# Minibinder mutations against a DUF3750 domain-containing protein

The target is a DUF3750 domain-containing protein from Candidatus Nomurabacteria.

Target sequence: MLFIVKNVIKKRFINKMENNYQNLIDLNKYQVFLFKSRVTFPFIFAIHPWFVLNKKGELSRWEVIHIKGYKAEEKWGHLYKNLFPLFQGLGFFIFSKKPTFKIKLIGSVEGDLASKMISFIENSPENYKHKYIYHFRGPNSNTFATWIINNFPDSGMKLPWNAFGKNYE

Starting binder sequence: MSIKEYAKFYSLSYLYKVREEIDMLIEEEKKKLEKDGSGKKALRHLKAAKKLVEKVIEYKKSQ

The two are predicted to dock like this:
């Protein structure tokens, strides 16, 4: 996290599109943002979602993702906190010289609703039951996001048509 | 990403394994379509993903 934050600040004058999402952060608020990017080869038609949480300046990124060759922590399975920079799409690996996929903001909430969502997401290591299985149709990253969204219908968040796994039963 | 870039990054061995995995997913979607009519959109996109993998394999083999 610290290394990546320094790199983001260092590049803020070079890439206006990346800087736009940093401007959404209000250090005096509770905020939840839902982002997406394309999935890497071969499922490039699909998307990967993640949440960015702002707890009055305490920032974190939360997602479920399968990374071949990475052994998930015993307690966390395929669930990760702060694996990637807040506003970085998927690519091949962290520190890859290849560009990552562009990201898009799907939805956001602030205030009391965001505070409740943050607490729910922060408890997901204990409460999310599908963190050890990963499959194209689900359970996967979109299953995790749907689980959160379904518990907070007032968020107005919706996953797009190409979020395969969002309807996993 | 271009076909050439994928070919540079992924080995033939990996590409063959991915193709086999996609074939299994395609078969699963065909069974769903047969059983209850669901899965048509996923099946279409899986077939397109398979074609992409095959293009990358073909490029590597031509080098």
């Amino acid at each position: 996290m610290l290394f990546i934050v320094k790199n983001v600040i260092k590049k803020r004058f070079i890439n206006k599109m990346e800087n736009n999402y940093q401007n959404l952060i209000d250090l005096n608020k509770y905020q939840v943002f839902l982002f997406k990017s394309r999935v890497t080869f071969p499922f490039i038609f699909a998307i990967h979602p993640w949440f960015v949480l702002n707890k009055k300046g305490e920032l974190s990124r939360w997602e479920v993702i399968h990374i071949k060759g990475y052994k998930a922590e015993e307690k966390w399975g395929h669930l990760y906190k702060n694996l990637f920079p807040l506003f970085q799409g998927l690519g091949f690996f962290i520190f890859s010289k290849k560009p990552t996929f562009k990201i898009k903001l799907i939805g956001s909430v602030e205030g009391d609703l965001a505070s409740k969502m943050i607490s729910f997401i922060e408890n997901s290591p204990e409460n999310y039951k599908h963190k050890y299985i990963y499959h194209f149709r689900g359970p996967n990253s979109n299953t995790f996001a749907t689980w959160i969204i379904n518990n907070f219908p007032d968020s107005g968040m919706k996953l797009p048509w190409n979020a395969f796994g969002k309807n996993y039963e | 990403m271009s076909i050439k870039e994928y070919a540079k990054f992924y080995s033939l061995s990996y590409l063959y394994k991915v193709r086999e995995e996609i074939d299994m997913l395609i078969e699963e979607e065909k069974k769903k379509l047969e059983k209850d009519g669901s899965g048509k959109k996923a099946l279409r996109h899986l077939k397109a993903a398979k074609k992409l993998v095959e293009k990358v394999i073909e490029y590597k083999k031509s080098q």

All structures and binding outcomes are computed predictions, not measurements.

## Round 1: K32->I

Here K32->I raises predicted binding. On binder helix 2, K32 holds its positive charge close to that of target R137. Isoleucine keeps the contact without the charge, so relief of repulsion is the likely cause. Binder A49 also gains contact with target F45. This variant becomes the current lead.

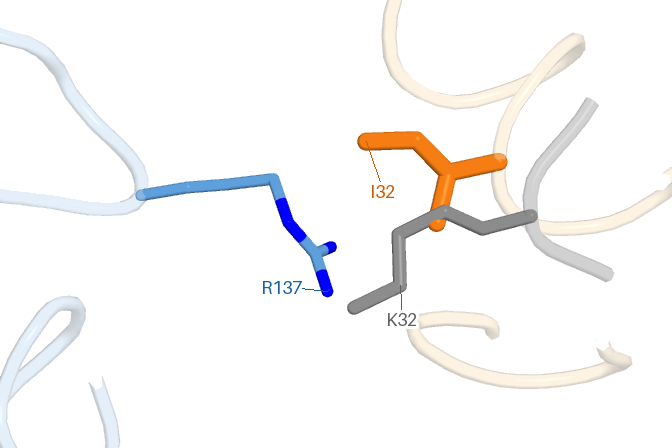
Binder K32->I beside target R137, with the old side chain gray, the new one orange and the target residue blue. Throughout, dashed lines are the polar contacts of just the one model drawn; the description keeps to bonds found in a majority of the models.

## Round 2: I22->V

Variant I22->V gives roughly unchanged predicted affinity. On helix 2, the shorter valine still meets target F43 but no longer reaches target P42. Binder A49 picks up P42, which may compensate. The current lead keeps I22.

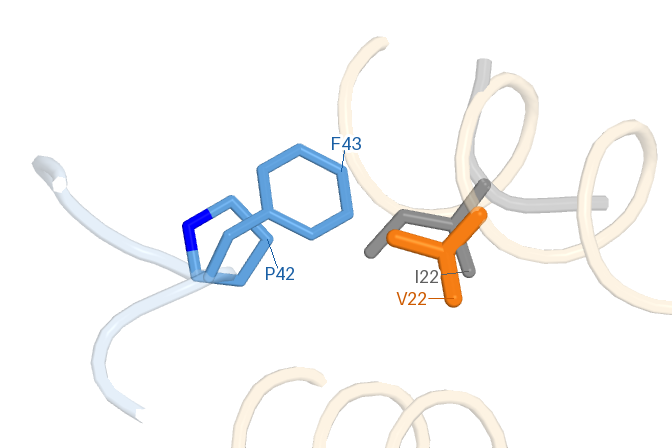
Binder I22->V with target P42 and F43.

## Round 3: M1->E and Y14->L

The variant with M1->E and Y14->L is expected to lose much affinity. The binder's N-terminal methionine lies against target F92 and F93, whereas glutamate finds no lasting partner. On helix 2, leucine gives up the tyrosine's contact with target I94 and only grazes target K68. Lost hydrophobic packing is a plausible cause, though the two effects cannot be separated. Neither mutation is kept.

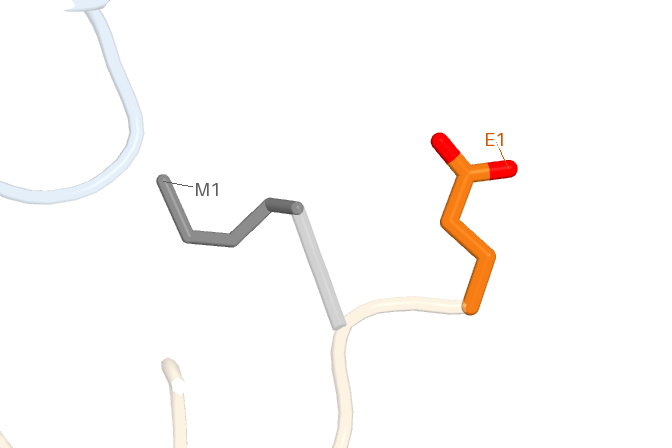
Binder M1->E, with the old binder superimposed on the new pose and no target residue near enough to draw.

## Round 4: Y10->F

If Y10->F is made, the current lead is predicted to remain by far the better binder. Y10, in a binder loop, touches target F41, F93 and I94 and hydrogen-bonds to the I94 backbone. With phenylalanine, the binder cannot be placed reliably. Only a hydroxyl is removed, which suggests that this group anchors the ring among its hydrophobic neighbours. Y10 stays.

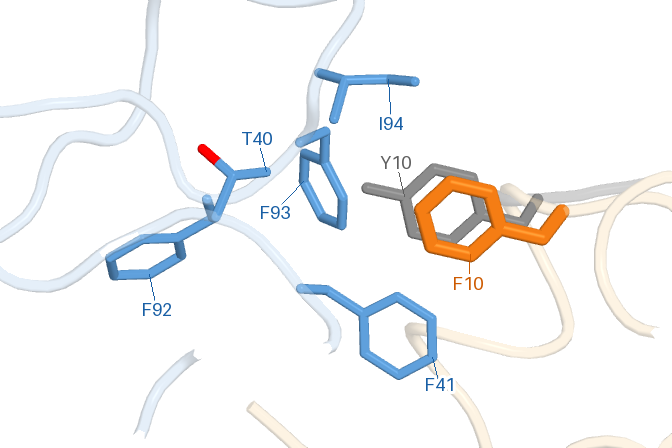
Binder Y10->F among target T40, F41, F92, F93 and I94.

## Round 5: Y6->R and L52->T

Here Y6->R with L52->T lowers modelled binding. On helix 1, arginine retains the tyrosine's contact with target F41 but loses target F93. On helix 3, threonine only skims F41, where leucine rests against it. Binder A49 also loses target F45. More polar side chains probably suit this aromatic surface less well, and the pair is dropped.

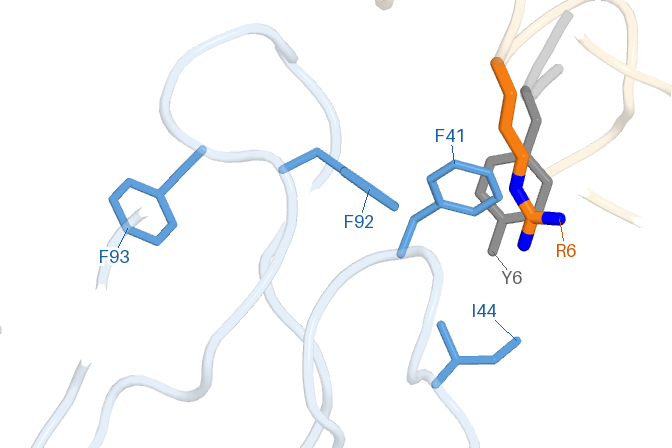
Binder Y6->R with target F41, I44, F92 and F93.

## Round 6: L25->E

Variant L25->E gives a large loss of predicted affinity. L25, on helix 2, sits against target F43 and F136, and the glutamate variant yields no dependable model of the complex. Burying a charge against these rings is probably costly. The current lead keeps L25.

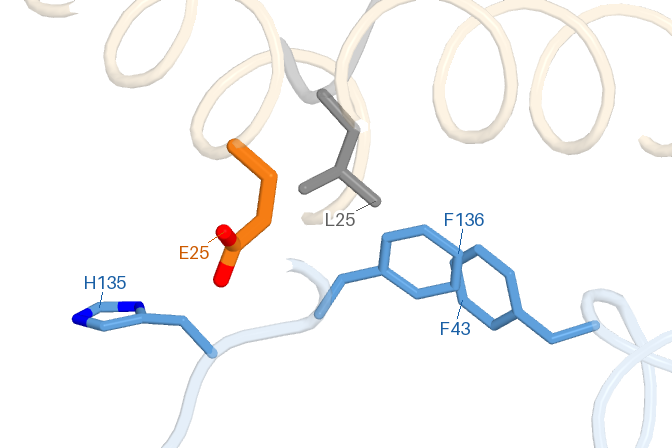
Binder L25->E with target F43, H135 and F136.

## Round 7: V18->Q and A42->L

The variant with V18->Q and A42->L is expected to gain affinity. On helix 2, glutamine touches target P42 just as valine does. On helix 3, leucine keeps the alanine's contacts with target F136 and F164 and extends to target F45. Binder Y10 gains a hydrogen bond to the backbone of target F92, while binder L46 loses target F136. Better filling of the aromatic patch may contribute, but neither mutation is tested alone. Both enter the current lead.

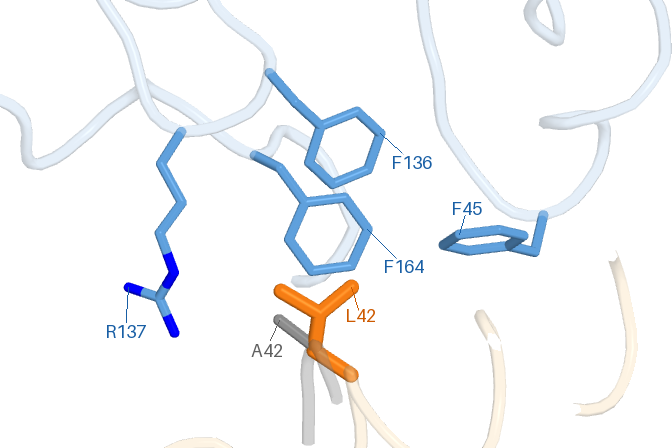
Binder A42->L with target F45, F136, R137 and F164.

## Round 8: I32->P

If I32->P is made, the variant is predicted to roughly match the current lead. Proline, which tends to disturb helices, loses the contact with target R137. Target F92 loses its packing with binder F9 and its hydrogen bond with binder Y10, while binder M1 gains target F93. The tolerance suggests that avoiding positive charge matters more than packing at position 32. I32 is retained.

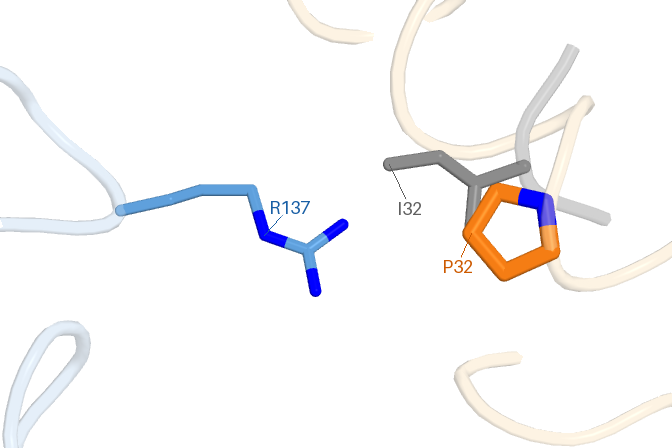
Binder I32->P with target R137.

## Round 9: Y14->A

Here Y14->A keeps computed binding about steady. Alanine cannot reach target F93, and the same F9 contact and Y10 hydrogen bond to target F92 disappear. However, binder M1 and Y6 now meet F93, and binder Q18 meets target F41, possibly making up for the missing ring. The current lead is unchanged.

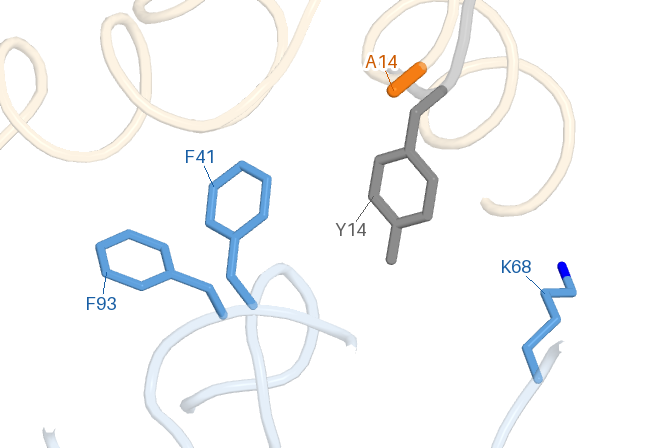
Binder Y14->A with target F41, K68 and F93.

## Round 10: Y6->R and A49->R

Combining Y6->R and A49->R gives a steep drop in predicted affinity. In the current lead, Y6 touches target F41 and F92, and A49 on helix 3 touches target F45. The variant's position on the target is uncertain, so its contacts cannot be read. Long, charged side chains may fit poorly at either hydrophobic site. Both mutations are discarded.

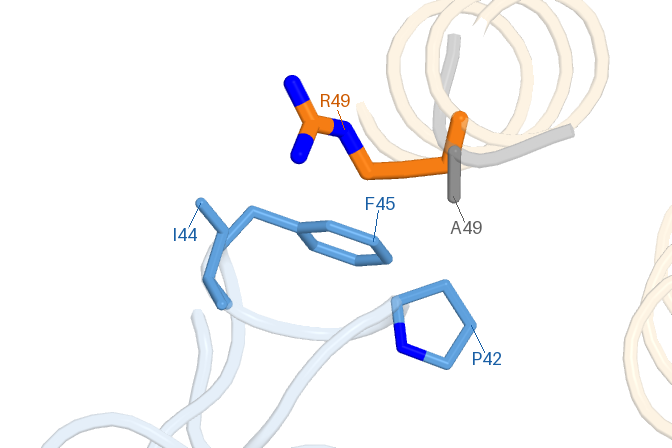
Binder A49->R with target P42, I44 and F45.

## Round 11: Y6->F and G39->Y

The variant with Y6->F and G39->Y is expected to lose affinity. Phenylalanine preserves contact with target F41 and F92. In the loop before helix 3, glycine brushes target R137, and tyrosine adds only a faint touch on target F164. Binder F9 gains target P99, and binder L46 loses target F45. These small changes do not clearly explain the result. Neither mutation is kept.

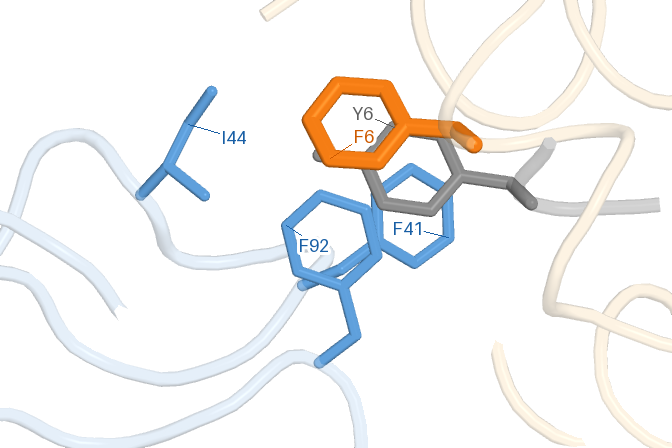
Binder Y6->F with target F41, I44 and F92.

## Round 12: Y14->E and E29->Y

If Y14->E and E29->Y are made, the current lead is predicted to bind far better than the variant. On helix 2, position 14 trades packing against target F93 for a salt bridge with target K68, while position 29 loses its salt bridge with target R137 and scarcely reaches that residue.

The binder shifts: its F9 and Y10 meet K68, and the Y10 hydrogen bond moves from the backbone of target F92 to that of target F41. Binder I32 loses R137, and binder L42 loses target F136. The new salt bridge apparently cannot offset these disruptions, and the pair is dropped.

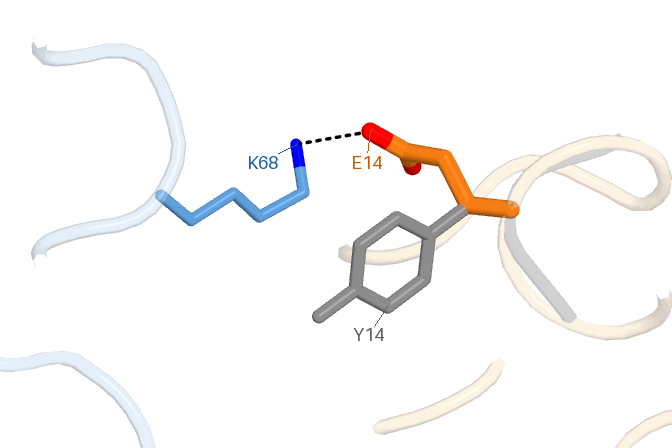
Binder Y14->E with target K68, the old binder superimposed on the new pose.

## Round 13: F9->I

Here F9->I leaves predicted binding about level. On helix 1, phenylalanine contacts target F92 and K98, whereas isoleucine contacts target F92 and F93. A hydrophobic side chain without a ring seems sufficient. The current lead keeps F9.

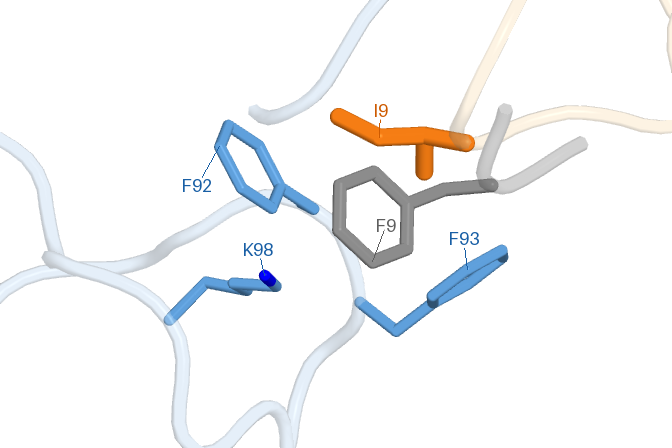
Binder F9->I with target F92, F93 and K98.

## Round 14: H45->G

Variant H45->G gives a predicted affinity gain. On helix 3, histidine lies against target F45 and W161, while glycine only grazes F45. Further along the helix, binder L52 gains target I44. The local contacts do not explain the gain, although removing bulk may let the helix settle more favourably. G45 joins the current lead.

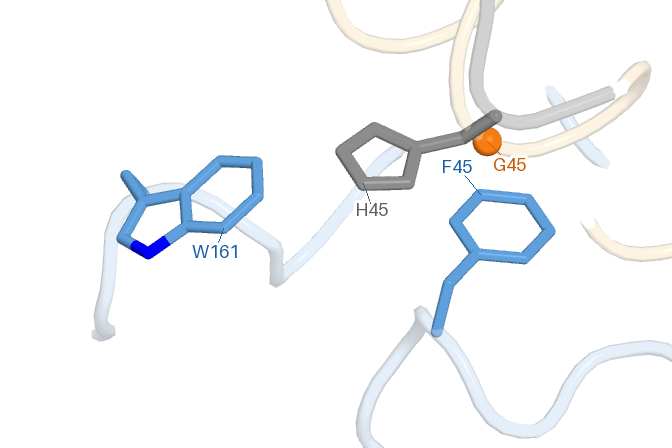
Binder H45->G with target F45 and W161.

## Round 15: D23->N and Y59->E

The variant with D23->N and Y59->E is expected to keep about the same affinity. Neither position, on helices 2 and 3 respectively, engages the target consistently before or after mutation, which probably explains the tolerance. The pair is not carried forward.

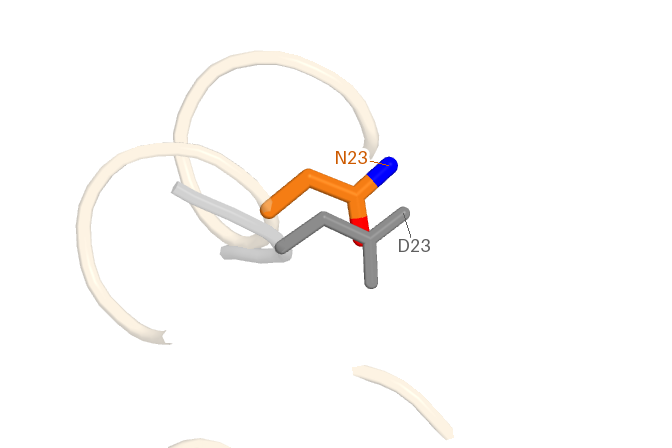
Binder D23->N, with no target residue near enough to draw.

## Round 16: L33->Y

If L33->Y is made, the variant is predicted to bind about as well as the current lead. Although this helix 2 position adjoins binder I32, neither side chain forms a persistent target contact. L33 stays.

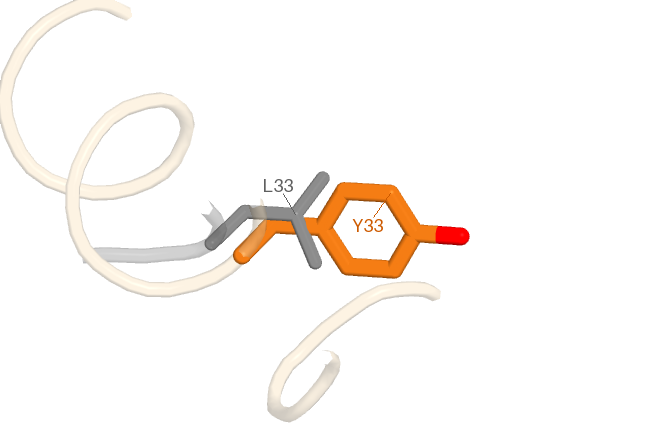
Binder L33->Y, with no target residue close enough to show.

## Round 17: Y59->E

Here Y59->E alone keeps modelled binding about steady. As in round 15, neither tyrosine nor glutamate has a stable partner on the target, so the added charge appears to matter little. The mutation is not adopted.

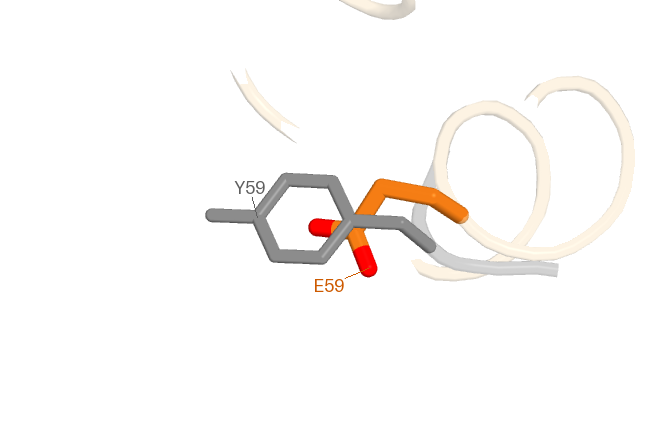
Binder Y59->E, with no target residue within drawing range.

## Final design and target preferences

The best design is the lead from round 14, carrying V18->Q, K32->I, A42->L and H45->G. It is predicted to bind far better than the start, and its interface is modelled with confidence.

Final binder sequence: MSIKEYAKFYSLSYLYKQREEIDMLIEEEKKILEKDGSGKKLLRGLKAAKKLVEKVIEYKKSQ

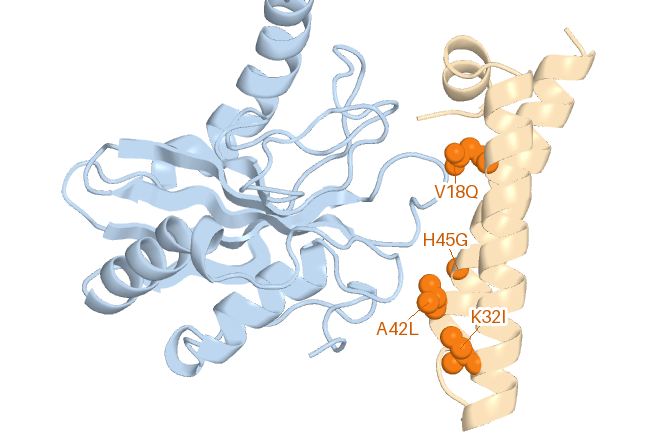
The final complex, with the target pale blue, the binder pale orange and side chains that differ from the start as orange spheres.

The predictions favour hydrophobic coverage of the target's phenylalanine-rich loops. Binder Y6, Y10, L15, L52, V53 and V56 surround target F41, while binder M1, Y6, F9 and Y10 cover the patch at target F92 and F93. Binder I22, L25, L46 and A49 line the stretch containing target P42, F43 and F45, and binder L42 spans target F45, F136 and F164. Polar contacts complete the interface: binder Y10 hydrogen-bonds to the target backbone, and binder E21 and E29 form salt bridges with target K68 and R137, respectively.

Single mutations in the binder favour tyrosine over phenylalanine at 10, leucine over glutamate at 25, an uncharged residue at 32 and glycine over histidine at 45. Leucine at 42 is supported only together with glutamine at 18. Positions 9, 14 and 22 tolerate smaller nonpolar side chains, and the changes tried at 23, 33 and 59 have little effect.

The predictions disfavour removing the Y10 hydroxyl, placing positive charge beside target R137 and introducing charge against the aromatic patches. Paired mutations also caution, less conclusively, against charges at binder positions 1, 6 and 49 and against giving up the E29 salt bridge.